Researcher: The target is a gamma-glutamylcyclotransferase AIG2-like domain-containing protein from Sphingobium, possibly one domain of it: MNSPFRLFTYGQLMPGGTGYQTLGLEHRTRHLGPDRVAGRLYHLGDYPGLITGAHGIVQGEVLEFEEPGLIEEIDLYELYDPENPVGSEYRRIEVDLLDSPRRVWTYEYNRTVRDRPIIATGNWRMR

The starting design is a 65-residue minibinder: MERRPVYRVKLRGRPDVYGILYDDGSVVWYYIGSDKPIVEISLARMLRALGDPFEPDAAFTLEPL

The two are predicted to dock like this:
Amino acid sequence: MNSPFRLFTYGQLMPGGTGYQTLGLEHRTRHLGPDRVAGRLYHLGDYPGLITGAHGIVQGEVLEFEEPGLIEEIDLYELYDPENPVGSEYRRIEVDLLDSPRRVWTYEYNRTVRDRPIIATGNWRMR
Amino acid sequence: MERRPVYRVKLRGRPDVYGILYDDGSVVWYYIGSDKPIVEISLARMLRALGDPFEPDAAFTLEPL
């Protein structure tokens, strides 16, 4: 019996996002509600990048699922290969949620953000 | 021996990227407009996680080069 996966989403995997629709997440996940993580959100063009840390707050939504293999589909949508994390643009990591006593998964950006704009709201929907 | 590109790969919901599938089964992913690879993810891994690209409503598709 596998424990449920919990995923903090802050971009296209949030409800209403292109990834959420494409992966059919409305029917495959339970929405646990809005939450926040410590970090900064960067504007990377058509999508955001999260860098976790004590320097800011990022707003997002938490999805829960138990379907075997769904995490692998989400990984591929994000072009994350757990067998090649160094070569992947995003890495799946665990983070603490700020508004609930949970530690969940999220995708952290794995490239430099030195010259990328900060999304000051910490909220992709209000970028 | 150089691997030969065979297909362009598209991922449903990601119009900003494409893959190049080589005859050795490797797929190299790119952002449109960039010559720097994002990552290499094998066709075998994509089939295992995403299913058959030739079925209706496939999660990824192959286009001959």

How does it sit?

Modeller: The structures are computer-generated, and the binding effects are predicted from them, not measured. Binder strand residues V17, W29, I38, V39 and I41 gather around target L79, while binder I41, A49 and L50 cover target L76. Polar contacts border this hydrophobic patch, involving target Y47, Y77, D81, E89 and R111.

Researcher: What happens with the binder swaps Y31H and R45E?

Modeller: Y31, on strand 3, hydrogen-bonds to target Y47 and E89, and helix residue R45 forms a salt bridge with target D81. The mutant is predicted to impair binding. It has no reliable pose, though glutamate may repel D81 and histidine may fall short of tyrosine's partners.

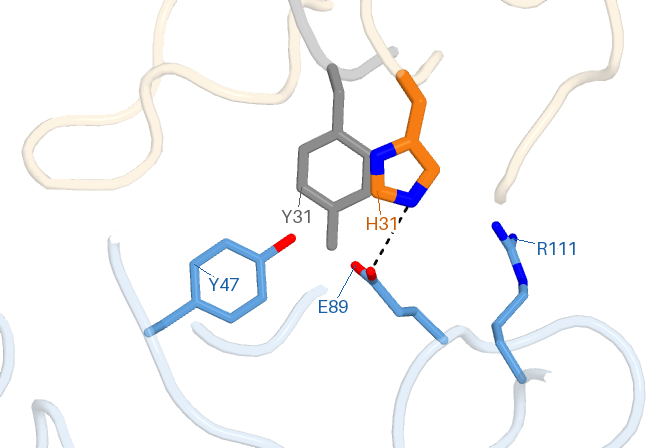
Y31H, with the old side chain gray, the new one orange, and target Y47, E89 and R111 blue. In every panel, a dashed line is a polar contact in that particular model; some don't hold up in repeat predictions, and the text doesn't count them.

Researcher: And R12D with W29F?

Modeller: Loop residue R12 rests on target T22, and W29, on strand 3, on target L79. Predicted binding is impaired. F29 still meets L79, but binder V17 and I41 lose it, and D12 only grazes the target. Binder R14 gains a salt bridge to target E89, while binder D16 comes close to that acid. Repulsion and lost packing may outweigh the gain.

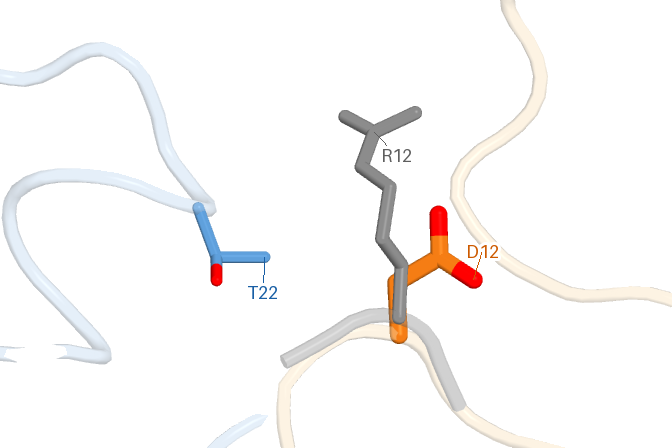
R12D beside target T22.

Researcher: What about R12F with D16I?

Modeller: R12 contacts target T22, while D16, also in a loop, skims target D46 and Y47. This pair is predicted to impair binding severely. No dependable pose emerges; perhaps hydrophobic groups are ill suited to these peripheral loop positions.

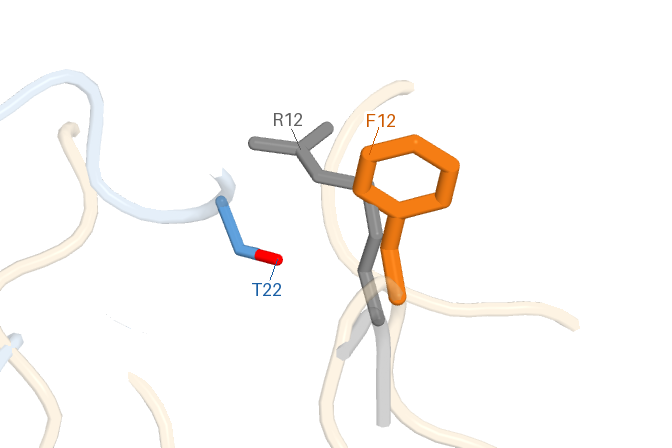
R12F laid onto the earlier pose, with target T22.

Researcher: How does I41V fare?

Modeller: I41, on strand 4, spans target L76 and L79. Shortening it is expected to impair binding. Valine keeps L76 but loses L79, suggesting that isoleucine's extra carbon helps it reach both leucines.

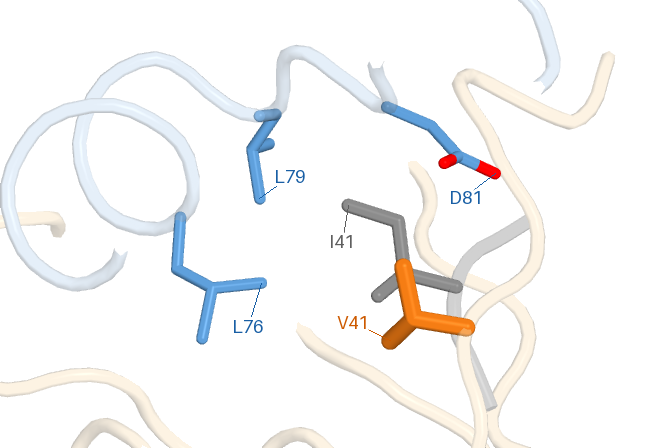
I41V with target L76, L79 and D81.

Researcher: What do G13M and Y31R do together?

Modeller: Loop residue G13 hydrogen-bonds through its backbone to target Y77, and Y31 bonds to target Y47 and E89. The mutant is predicted to improve binding and replaces the start as the current lead. M13 lies against target L23, L76 and Y77, while R31 keeps the Y47 contacts and forms a salt bridge with E89. Added hydrophobic burial and charge pairing are both plausible causes, and their shares cannot be separated.

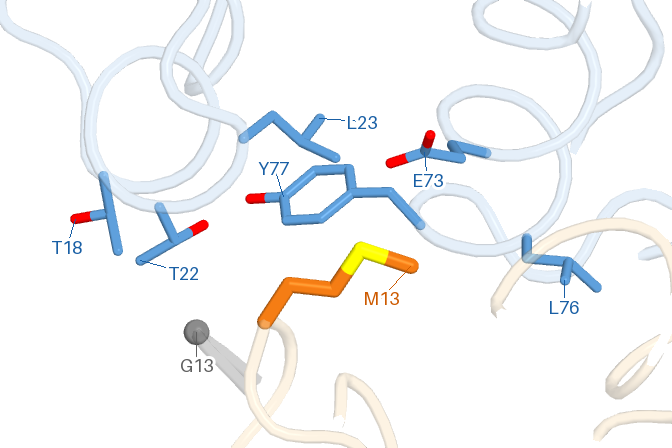
G13M among target residues including L23, L76 and Y77.

Researcher: What does V39L do on that design?

Modeller: Here V39, on strand 4, only brushes target L79, G87 and S88. Leucine is predicted to impair binding greatly. The mutant cannot be placed with confidence, so crowding by the longer side chain is only a guess.

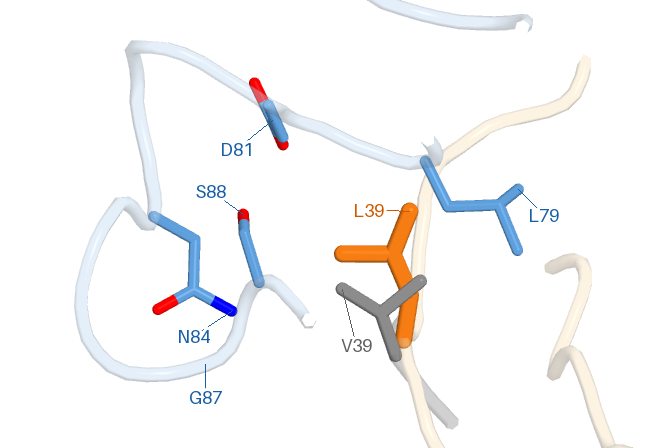
V39L near target L79, D81, G87 and S88.

Researcher: And M13V with A49R?

Modeller: M13 contacts target L23, L76 and Y77, and helix residue A49 sits against target E72 and L76. Computed binding is sharply impaired, with no trustworthy pose. Valine may lack methionine's reach, or arginine may be too bulky despite the nearby acid.

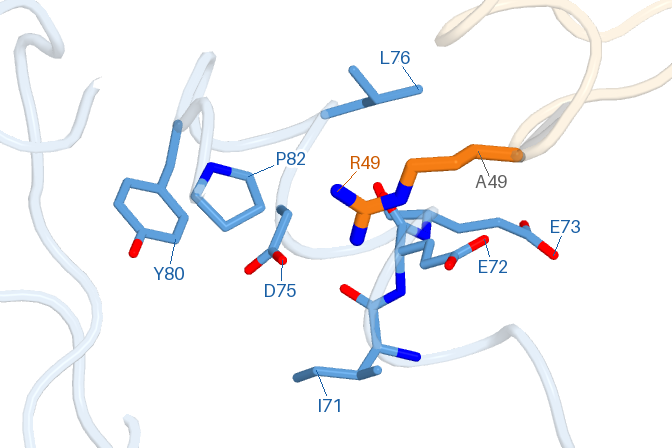
A49R overlaid on the earlier pose, with target E72, E73, D75 and L76.

Researcher: What about D52S?

Modeller: D52 is a loop residue with no lasting target contact. The swap is predicted to improve binding, so it joins the current lead. Serine has no steady partner either, leaving the gain unexplained by contacts. Removing a negative charge might help against this acidic target surface.

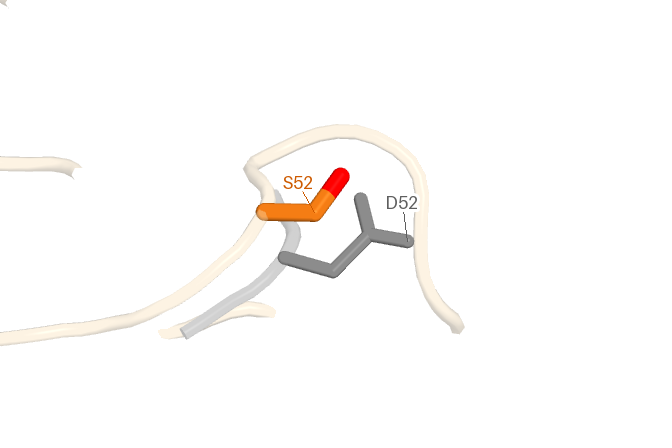
D52S, with no target residue near enough to draw.

Researcher: How does V39L behave with S52 present?

Modeller: V39 now nestles against target L79 and S88. The prediction is that binding is heavily impaired. Leucine keeps both and adds target D81, but binder M13, I41 and R45 lose their packing against target L76, L79 and P82, respectively. The extra bulk seems to unsettle the surrounding fit.

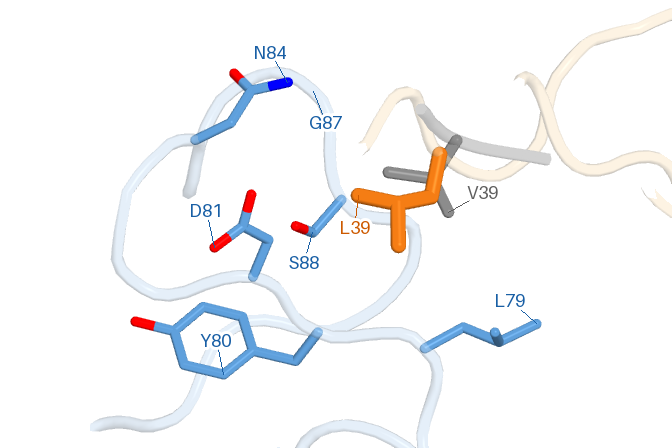
V39L alongside target L79, Y80, D81 and S88.

Researcher: What comes of I38A?

Modeller: I38, on strand 4, presses against target L79 and E89, and its backbone hydrogen-bonds to target R111. Alanine is predicted to impair binding strongly. The backbone bond survives while the packing disappears, which suggests that the side chain itself matters.

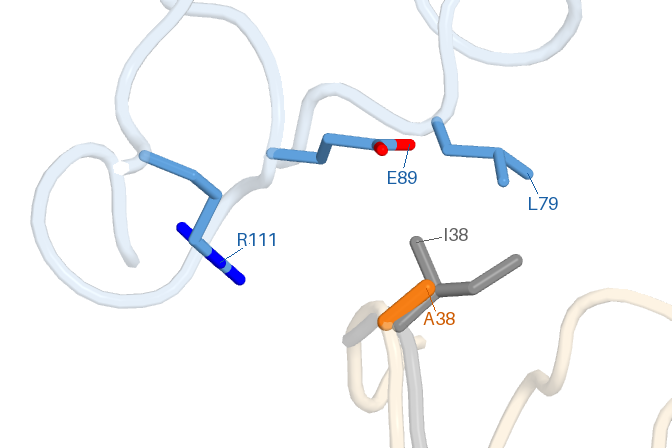
I38A with target L79, E89 and R111.

Researcher: And L11N?

Modeller: L11, on strand 1, makes only glancing contact with target L76 and L79. Modelled binding is badly impaired. Asparagine still grazes L76, but binder M13 loses its packing there. A polar amide probably suits this hydrophobic edge poorly, and leucine may help position its neighbours.

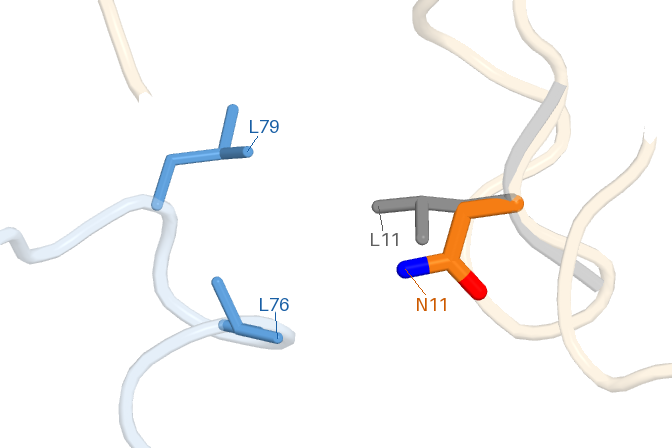
L11N near target L76 and L79.

Researcher: What does P53V do?

Modeller: P53 lies in a loop and has no consistent target partner. Valine is predicted to improve binding and is carried into the current lead. It makes no stable contact itself, but binder L11 and M46 now settle against target L76, while binder M13 loses target L23. Replacing proline may free the loop and let those side chains adjust.

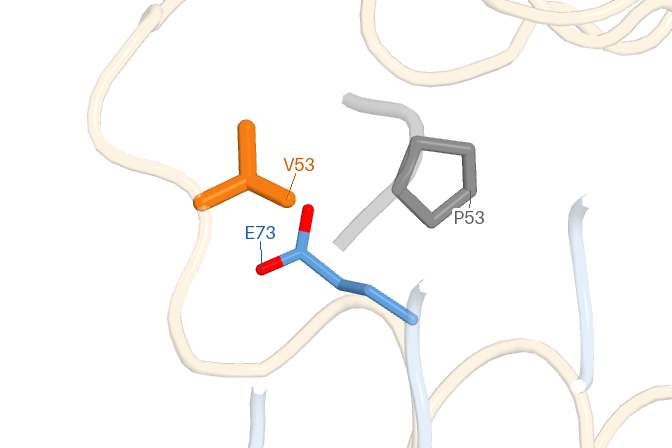
P53V with target E73, the old binder laid onto the new pose.

Researcher: How about R14Y with W29D?

Modeller: Loop residue R14 leans on target Y77 and hydrogen-bonds to its backbone, while W29 covers target L79. Together the swaps are predicted to impair binding severely, and the pose is uncertain. Tyrosine may forfeit the hydrogen bond, and aspartate would put a charge against leucine; either could be responsible.

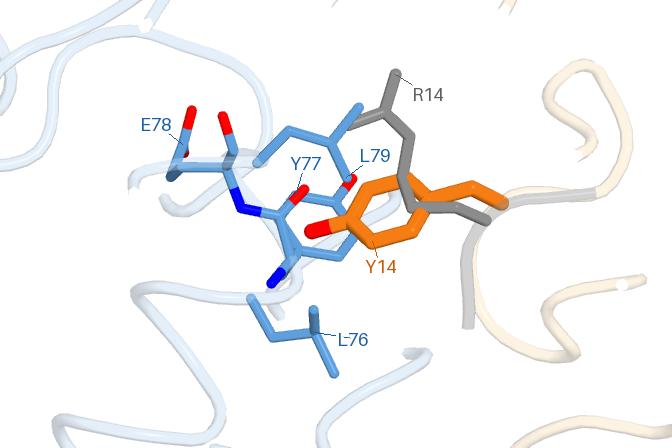
R14Y placed on the earlier pose, with target L76, Y77, E78 and L79.

Researcher: And V39L now that V53 is in place?

Modeller: V39 still sits against target L79 and S88. Predicted binding is again greatly impaired. Leucine adds target D81, and new contacts appear elsewhere, including a backbone hydrogen bond between binder I38 and target E89. However, binder L11 and M46 leave target L76, and binder I41 leaves L79. Covering the central leucines appears to count for more than these additions.

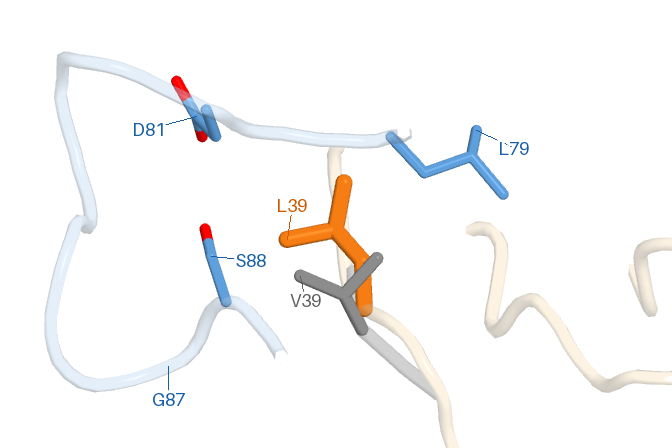
V39L with target L79, D81, G87 and S88.

Researcher: What if V39L comes with R48H?

Modeller: V39 has those same partners, and helix residue R48 just reaches target E72. This mutant is expected to impair binding by a wide margin. It yields no convincing pose, and the behaviour of V39L alone could account for the loss, so little can be said about histidine.

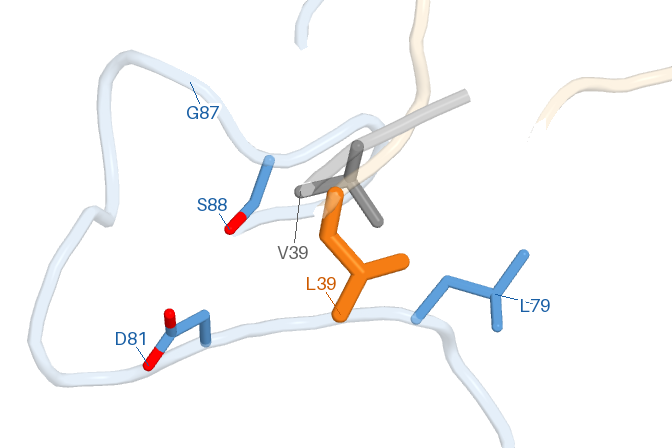
V39L shown beside target L79, D81, G87 and S88.

Researcher: What about I38L with L50K?

Modeller: I38 contacts target L79, E89 and R111, and helix residue L50 rests on target L76. The pair is predicted to impair binding drastically. Its placement is unresolved, but altered branching at position 38 or a charge beside L76 could disturb the hydrophobic fit.

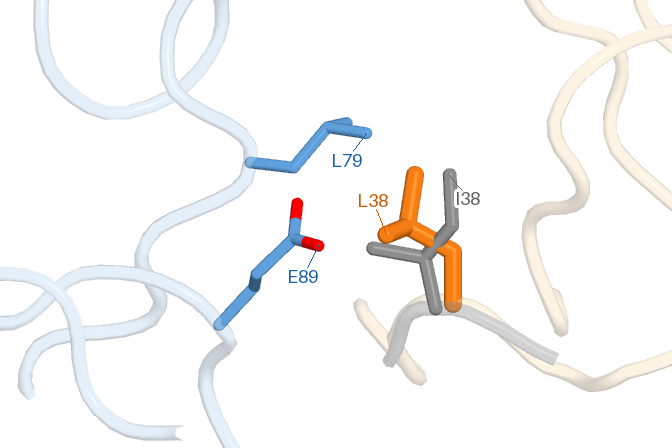
I38L superimposed on the earlier pose, with target L79 and E89.

Researcher: How does R45H fare?

Modeller: In the current lead, R45 only lightly contacts target D81 and P82. Histidine strongly impairs computed binding. It finds no regular partner, the pose shifts, and binder V39 loses target S88. Arginine's positive charge may help orient the binder even without a persistent salt bridge.

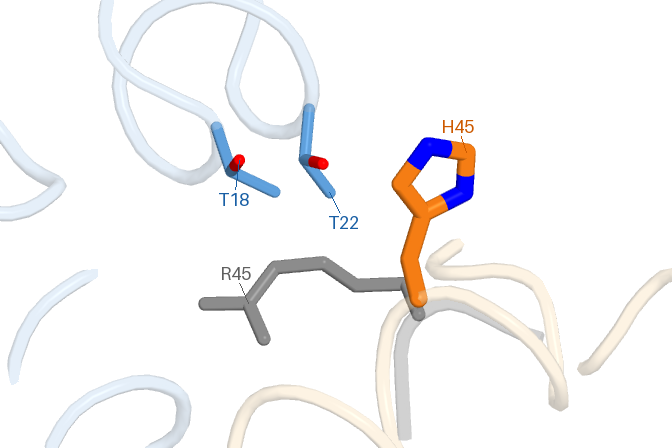
R45H with target T18 and T22, the old binder laid onto the new pose.

Researcher: And R31Q with R48G?

Modeller: R31 hydrogen-bonds to target Y47 and pairs with target E89, while R48 skims target E72. These swaps are predicted to impair binding. Q31 loses the salt bridge and scarcely meets Y47, and G48 has no sustained contact. The lost interactions at position 31 are a likely cause, though glycine could also weaken the helix.

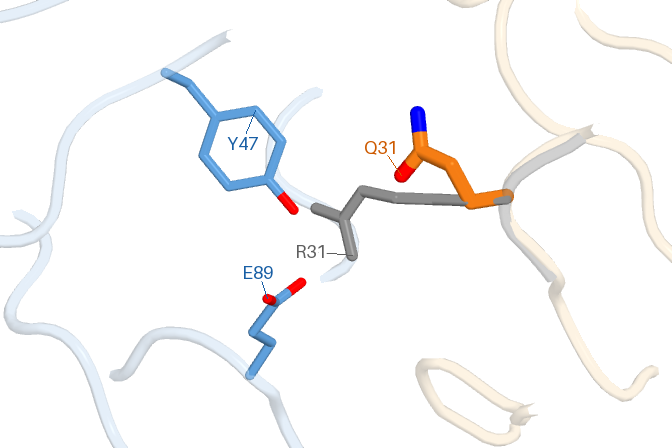
R31Q with target Y47 and E89.

Researcher: Which design comes out best overall?

Modeller: The one carrying G13M, Y31R, D52S and P53V. Together they are predicted to improve binding greatly over the start, and the interface is modelled with confidence.

Its sequence is: MERRPVYRVKLRMRPDVYGILYDDGSVVWYRIGSDKPIVEISLARMLRALGSVFEPDAAFTLEPL

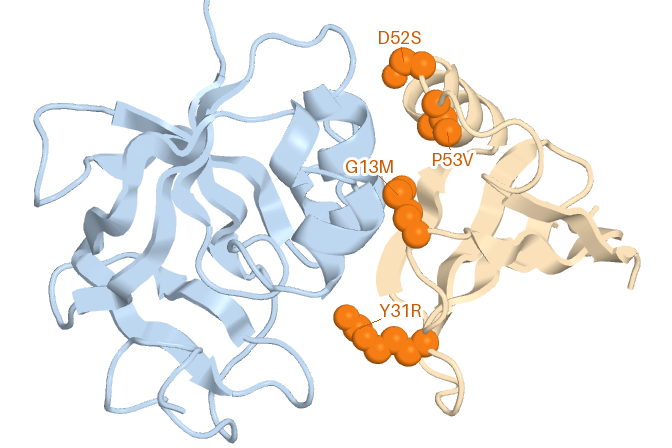
The whole final complex, with the target pale blue, the binder pale orange and the side chains that differ from the start as orange spheres.

Researcher: What does this target want from a binder?

Modeller: The predictions favor close hydrophobic cover of target L76 and L79. Binder L11, M13, M46, A49 and L50 surround the former, and binder V17, W29, I38, V39 and I41 the latter. Size matters in both directions: isoleucine is preferred over the smaller replacements at 38 and 41, but valine over leucine at 39.

Around that patch, they favor a binder with arginine at 31 for target Y47 and E89, at 14 for the backbone of target Y77, and at 45 near target D81, although the evidence for 14 and 31 comes from paired swaps. Serine at 52 and valine at 53 are preferred even without direct contacts.

They argue against polar or charged side chains facing the target's leucines, added negative charge near its acidic surface, and bulk that gains peripheral contacts at the expense of central packing.